# Side-chain swaps in a minibinder against a deazaflavin-dependent oxidoreductase

The target is a nitroreductase family deazaflavin-dependent oxidoreductase from an Actinomycetes bacterium.

Target sequence: MAFADFEQALSNANQVDLTTVGRVSGEENSRPVWFVQEGETVYLLPVGGSDSQWYKNIVKTPDIRLGARGGEYSARGTPVTDRAKVDEIVDRFRSKYGHRDVEAYYPKRDVAVEVPPPA

Starting binder sequence: DEEDEEREVNRMMFFLMRFLEKFDPDDDGPTEENRRKYEILTQIYRDYYRTGNAEELRREFEAFLQQ

In silico complex, binder last:
């Protein structure tokens, strides 16, 4: 699948399929996650912040896949720990998913994950 | 209608996000019960991702919650 087609699929999507490698099991694990886009870059917000299992998986093994119906995109996830940048990402989540839901579902908003477009 | 179905699916996907996190086997000290729940929830998600069958998703998710 061409990246442009995948990017277009995400623009209409509420969730993306995230596949990470389990840091203990070594097995691939997939789950739906919320996301926002900034240009061609995708940002993810772990539900438990830096305590989230899939965040810790990415810290150990940054190679991930993002999936939408019709295809997958192999990428690398990079931790975002700069507070100002995390706050900007959280504001984008508030705009997409609503302030109330973001406050309720992301009690620890200390990190995010940046997923850049292909080089 | 399609908007009501989409909202219901989105709500169930959000609960799956939370439950898969809660029962993740890579958590320190996983139990047999957590592994079983994780496997069930993973299968529910994979079936929906493969088929798009929202009625089956709802039925299976509701059955999981009753246990």
């Amino acid at each position: 699948m061409a990246f442009a087609d995948f990017e277009q699929a995400l623009s209409n999507a509420n969730q993306v399929d995230l596949t990470t490698v389990g840091r203990v099991s070594g097995e691939e694990n997939s789950r739906p996650v919320w996301f926002v886009q900034e240009g061609e870059t995708v940002y993810l917000l772990p539900v438990g912040g830096s305590d989230s299992q899939w965040y810790k998986n990415i810290v150990k093994t940054p190679d991930i896949r993002l999936g939408a119906r019709g295809g997958e995109y192999s990428a690398r996830g990079t931790p975002v720990t700069d507070r100002a940048k995390v706050d900007e990402i959280v504001d984008r989540f508030r705009s997409k998913y609503g302030h109330r839901d973001v406050e309720a579902y992301y009690p620890k908003r200390d990190v995010a994950v940046e997923v850049p477009p292909p080089a | 209608d399609e908007e009501d179905e989409e909202r219901e699916v989105n709500r169930m996907m959000f609960f799956l996000m939370r439950f898969l996190e809660k029962f993740d086997p890579d958590d320190d000290g996983p139990t047999e019960e957590n592994r079983r729940k994780y496997e069930i929830l993973t299968q529910i998600y994979r079936d929906y991702y493969r088929t798009g069958n929202a009625e089956e998703l709802r039925r299976e998710f509701e059955a999981f919650l009753q246990q």

Every structure and binding effect described here is computed rather than measured.

## Round 1: M13N and D27Y

For M13N with D27Y, the model expects binding to fall sharply. In the starting binder, Met13 of helix 1 lies against target Gln15 and Pro32, while loop residue Asp27 hydrogen-bonds to target Gln53. The variant cannot be placed on the target with confidence, so its contacts are unknown, and neither swap can be blamed alone. The starting design remains the parent.

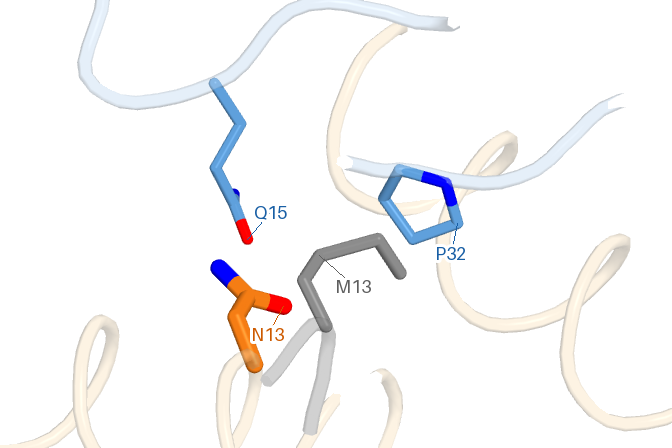
M13N, with the old side chain in gray, the new one in orange, and target Gln15 and Pro32 in blue. The close-ups each come from a single predicted structure, whose polar contacts are dashed; some don't hold up in repeat predictions, and the text doesn't count them.

## Round 2: Y49F

With Y49F, the binder is predicted to bind more weakly than the parent. Tyr49, in helix 2, rests on target Asp17 and hydrogen-bonds to the backbone of target Ala68, while its own backbone bonds to target Arg69. Phenylalanine touches target Asp17, Gly67 and Ala68 but makes neither bond, suggesting that the hydroxyl helps anchor this part of the helix. Tyr49 stays.

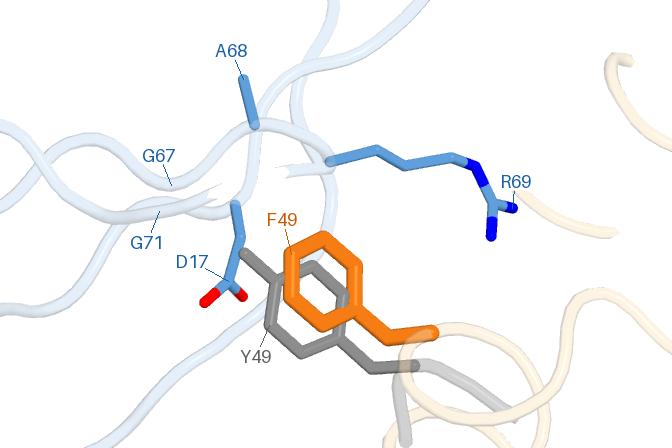
Y49F beside target Asp17, Gly67, Ala68 and Arg69.

## Round 3: F14A

As for F14A, the binder ends up with better predicted binding. Phe14, in helix 1, contacts target Trp34 and Tyr105, whereas alanine reaches only Tyr105. Binder Met17 gains contact with target Val47 and binder Arg18 with target Tyr105, although binder Asn10 loses its hydrogen bond to target Gln15. Removing the bulky ring may let the next turn of the helix settle closer. F14A is carried forward.

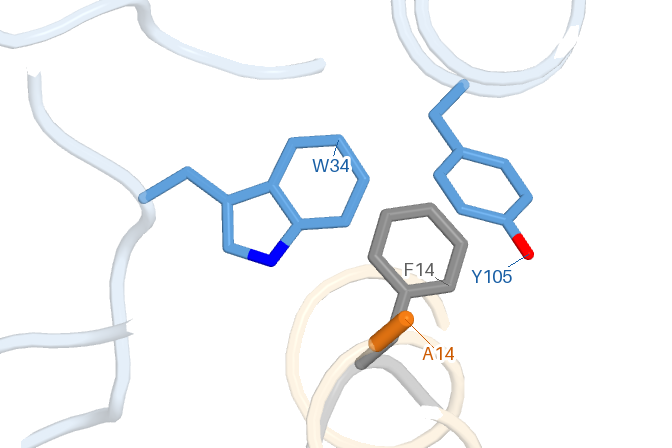
F14A beside target Trp34 and Tyr105.

## Round 4: R18I

For R18I, the model expects binding to rise. Both side chains at this helix 1 position lean on target Tyr105, but compact, nonpolar isoleucine may fit the ring better than flexible, charged arginine. Binder Glu21 also gains hydrogen bonds to target Trp54 and the Val47 backbone, while no longer resting on target Ser52, and binder Ala14 leaves Tyr105. R18I joins the parent.

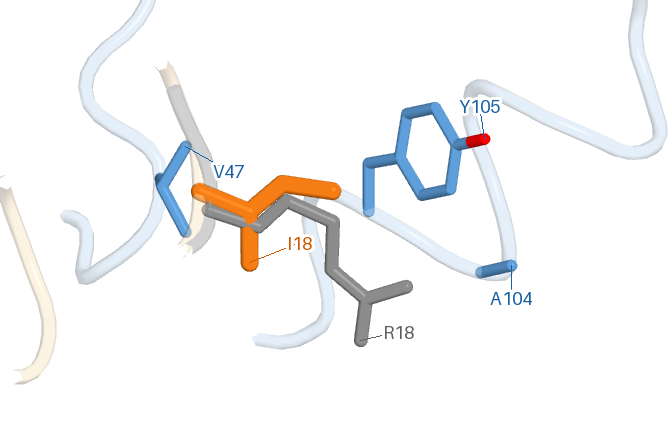
R18I near target Val47, Ala104 and Tyr105.

## Round 5: M13H

The M13H binder is predicted to bind far more weakly than the parent. Histidine keeps contact with target Gln15 and adds a hydrogen bond to it, but lacks methionine's contact with target Pro32. Several bonds elsewhere disappear, including those from binder Glu21 to target Trp54 and binder Tyr38 to target Arg31. A rigid polar ring probably covers the nonpolar proline less well than pliable methionine does. The swap is dropped.

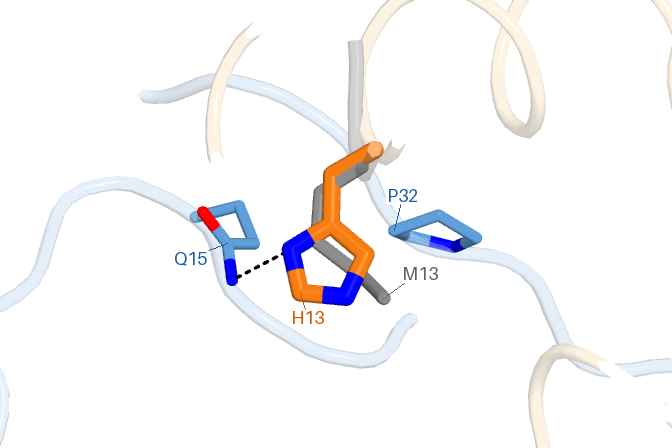
M13H beside target Gln15 and Pro32.

## Round 6: E21D and D26E

As for E21D with D26E, the binder ends up binding better in the model. In helix 1, the shorter Asp21 keeps the hydrogen bond to target Ser52 and contact with Val47, but gives up bonds to target Trp54 and the Val47 and Gly48 backbone. In the binder's loop, the parent's Asp26 touches target Gln53 and bonds to Asn57. The longer Glu26 lies along target Gly22 to Val24, hydrogen-bonding to the backbone of Arg23, Val24 and Ser25 and to the Ser25 side chain. Binder Leu16 also meets target Pro32.

Consecutive backbone amides can cradle a carboxylate, which plausibly explains the gain, although neither swap is tested alone. Both are carried forward.

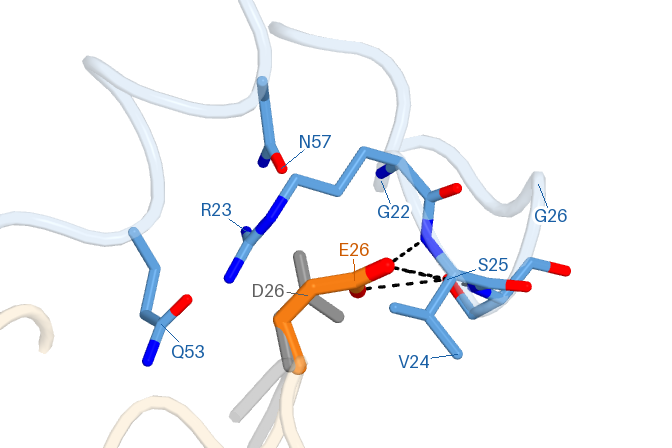
D26E with the target loop from Gly22 to Gly26, and target Gln53 and Asn57.

## Round 7: M13S

For M13S, the model expects binding to fall steeply. Serine hydrogen-bonds to target Trp34 but no longer covers target Gln15 or Pro32, and new contacts between binder Glu6 and target Asn14 do not compensate. Together with the histidine and asparagine variants, this suggests that the site needs nonpolar bulk, for which a hydrogen bond is a poor substitute. Met13 stays.

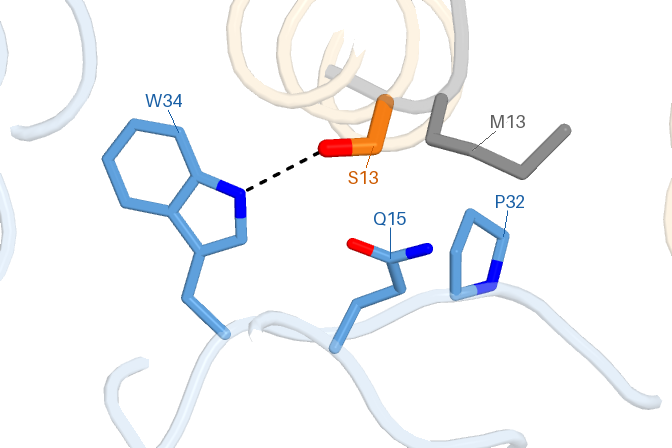
M13S among target Gln15, Pro32 and Trp34.

## Round 8: G29K

With G29K, the binder is expected to bind about as strongly as the parent. Neither glycine nor lysine at this loop position makes lasting contact with the target, so the added charge seems to have no partner. Binder Asp27 loses its hydrogen bond to target Gln53 at no evident cost. The parent is unchanged.

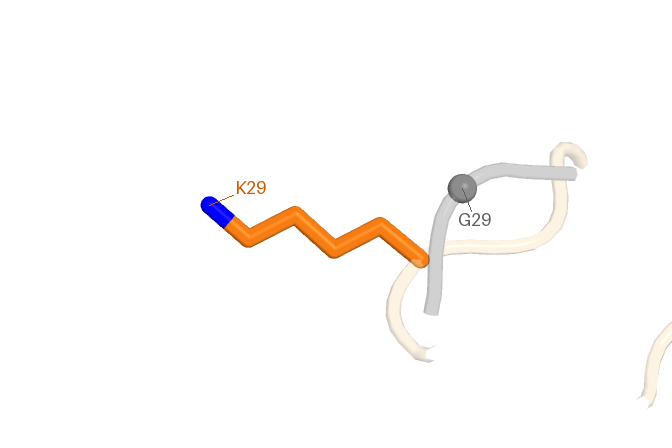
G29K, with no target residue close enough to be drawn.

## Round 9: Y38F and T42Q

As for Y38F with T42Q, predicted binding ends up about where it was. Both positions lie in helix 2. Tyr38 hydrogen-bonds to target Arg31, whereas Phe38 sits against target Asn29. Thr42 has no persistent partner, and the longer Gln42 only grazes target Asn29 and Ser30. The changes may be minor or may offset each other, and neither is kept.

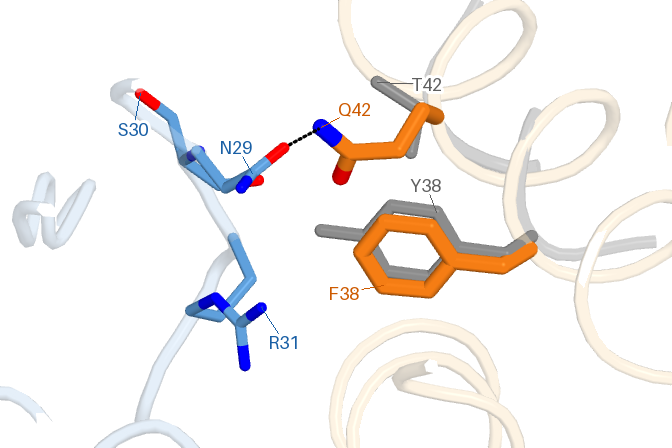
Y38F and T42Q beside target Asn29, Ser30 and Arg31.

## Round 10: R46K

For R46K, the model expects binding to hold. Arg46, in helix 2, forms a salt bridge with target Asp17, while lysine finds no stable contact. The bridge appears to add little, perhaps because pairing the charges barely repays the cost of taking them out of water. The parent keeps Arg46.

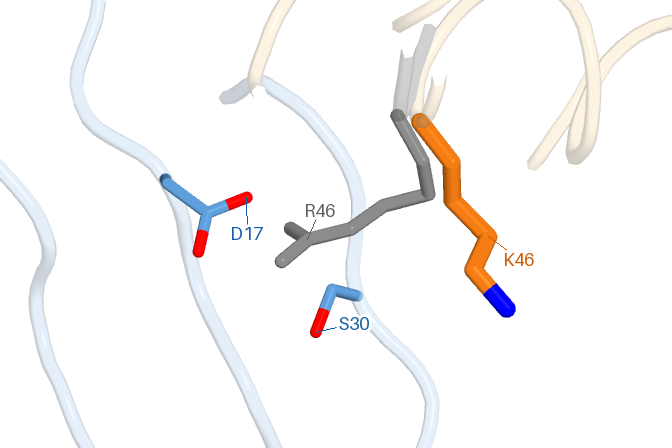
R46K near target Asp17 and Ser30.

## Round 11: T42Q

Evaluated alone, T42Q gives a binder predicted to bind about as strongly as the parent. Glutamine spans a gap that threonine does not and hydrogen-bonds to the backbone of target Ser30. The new bond brings no clear benefit, possibly because it merely replaces bonds to water and restrains a flexible side chain. Thr42 stays.

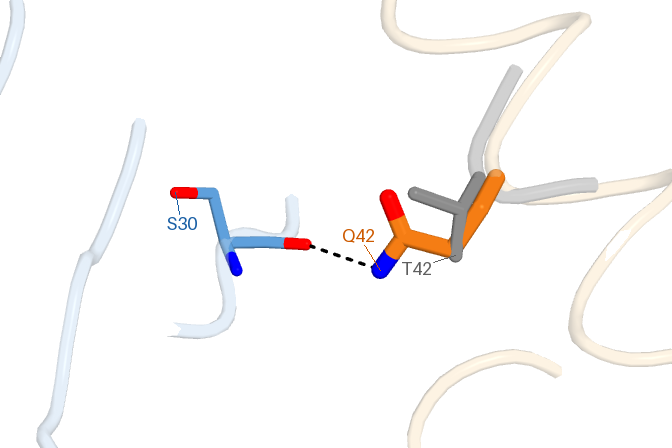
T42Q beside target Ser30.

## Round 12: L20M

As for L20M, the modelled binder ends up binding about as well as before. Leucine and methionine at this helix 1 position both lie against target Arg31, with no contacts changed elsewhere. Either presumably offers enough nonpolar surface to the hydrocarbon stretch of the arginine. The swap is not adopted.

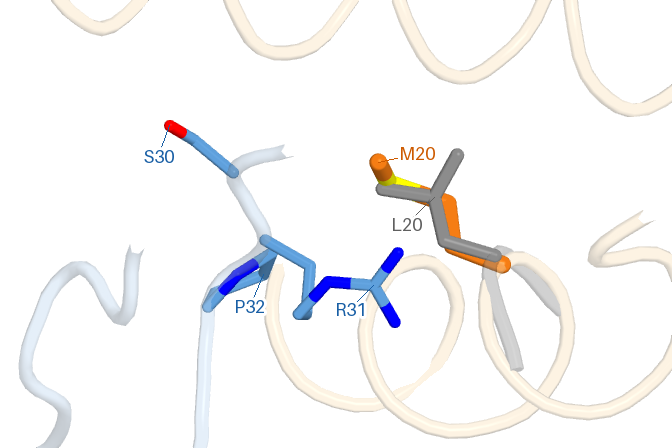
L20M alongside target Ser30, Arg31 and Pro32.

## Round 13: Y38F

For Y38F alone, the model expects binding to stay level. As in round 9, removing the hydroxyl trades the hydrogen bond to target Arg31 for contact with target Asn29. This hydroxyl therefore seems dispensable, unlike that of binder Tyr49. With nothing gained, the parent retains Tyr38.

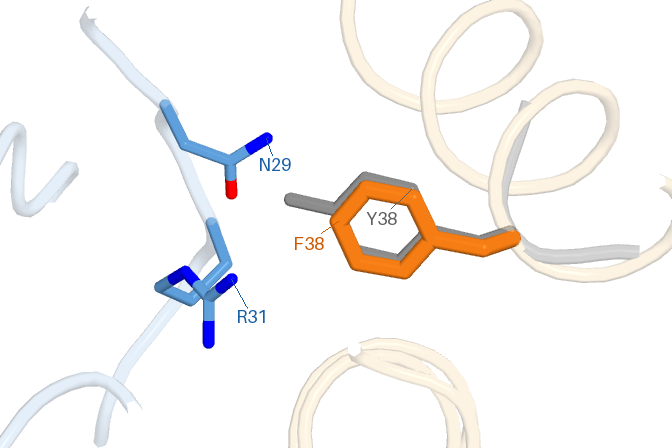
Y38F beside target Asn29 and Arg31.

## Round 14: E26I

The E26I binder is predicted to bind much more weakly than the parent. Isoleucine still touches target Val24 and Ser25, but its side chain cannot make any of glutamate's hydrogen bonds to that loop. Target Arg31 also loses its salt bridge with binder Asp24 and its bond to binder Tyr38, and new bonds from binder Asp21 do not make up the difference. The target loop appears to need a hydrogen-bond acceptor, and Glu26 stays.

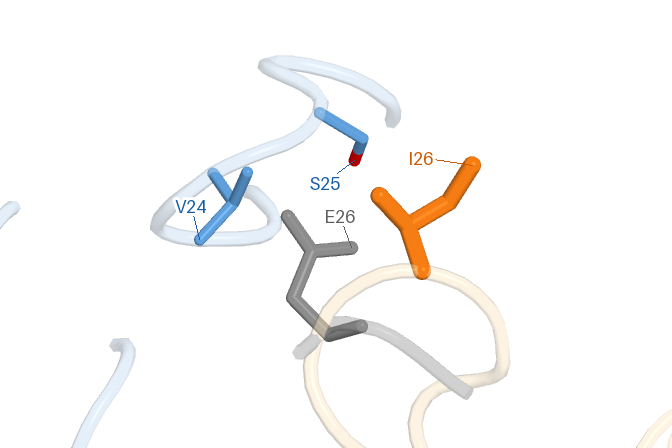
E26I near target Val24 and Ser25, with the old binder laid onto the new pose.

## Round 15: F15Q and D24S

As for F15Q with D24S, the binder ends up with worse predicted binding. Position 15, in helix 1, has no sustained target contact before or after. In the loop, Ser24 still touches target Gln53 but cannot form aspartate's salt bridge with target Arg31, and binder Glu26 loses its packing against target Arg23 and Gln53. The missing charge is the likelier cause, though an indirect effect of F15Q cannot be excluded. Both swaps are dropped.

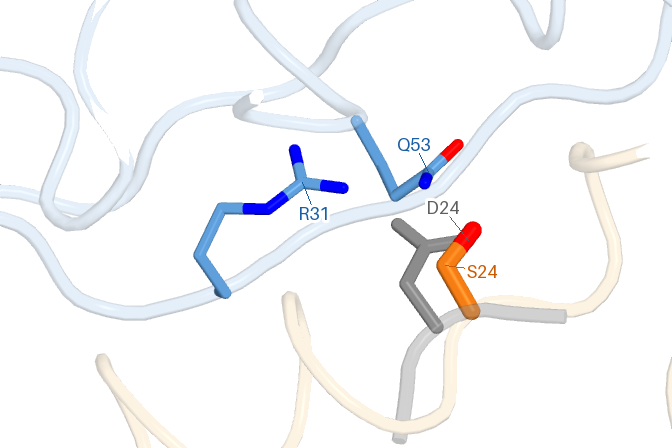
D24S beside target Arg31 and Gln53.

## Round 16: L20I

For L20I, the model expects little change in binding. Isoleucine meets target Arg31 as leucine does. Around it, binder Asp21 gains a salt bridge to that arginine while binder Tyr38 loses its bond to it, among other shifts. Position 20 seems to tolerate differently shaped nonpolar side chains of similar size. Leu20 is retained.

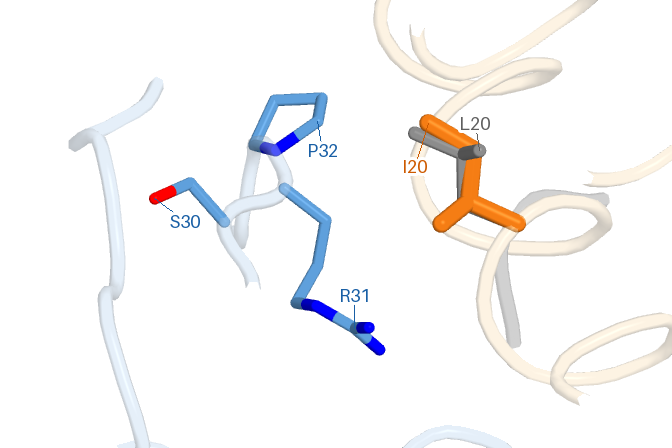
L20I alongside target Ser30, Arg31 and Pro32.

## Round 17: Y45F

With Y45F, the binder is expected to bind more weakly than the parent. Tyr45, in helix 2, lies across target Asp17, Arg31 and Pro32 and hydrogen-bonds to Asp17. Phenylalanine preserves the packing and extends it to target Ser30, but loses the bond. Because the ring contacts survive, the hydroxyl's pairing with the carboxylate is probably what matters. Tyr45 stays.

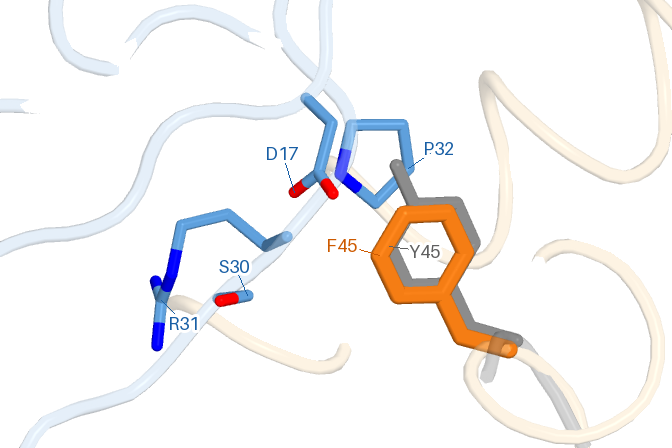
Y45F among target Asp17, Ser30, Arg31 and Pro32.

## The final design: F14A, R18I, E21D and D26E

The best design overall carries F14A, R18I, E21D and D26E. It is predicted to bind far better than the starting design, and its interface is modelled with confidence.

Final binder sequence: DEEDEEREVNRMMAFLMIFLDKFDPEDDGPTEENRRKYEILTQIYRDYYRTGNAEELRREFEAFLQQ

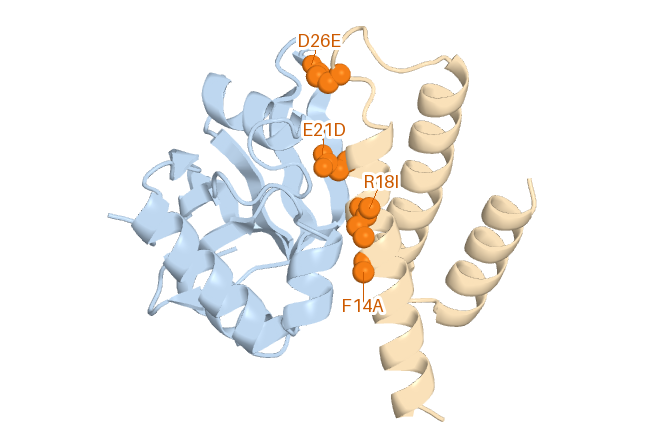
The whole final complex, with the target in pale blue, the binder in pale orange, and side chains that differ from the start as orange spheres.

## What this target wants from a binder

Along binder helix 1, the predictions favor well-fitted nonpolar side chains: methionine at 13 against target Gln15 and Pro32, a small residue at 14, and isoleucine at 18 against target Tyr105. Leucine, isoleucine or methionine serves at 20. Binder Met17 spans target Pro32 to Trp34 and Val47, but no swap tests it.

The favored polar groups are specific. They include glutamate at 26 for the backbone of target Arg23 to Ser25, introduced together with aspartate at 21 beside target Ser52, and probably aspartate at 24 for target Arg31. In helix 2, tyrosines are preferred at 45 and 49, the former bonding to target Asp17. The evidence for Tyr49 comes from the starting design, as its bond to target Ala68 is absent from the final model.

The predictions argue against polar replacements at 13, a bulky ring at 14, a nonpolar residue at 26 and removal of the hydroxyl at 45 or 49. The swaps tried at 29, 38, 42 and 46 make little difference, even when they add or remove a polar contact, so such a contact alone is a poor guide to predicted binding.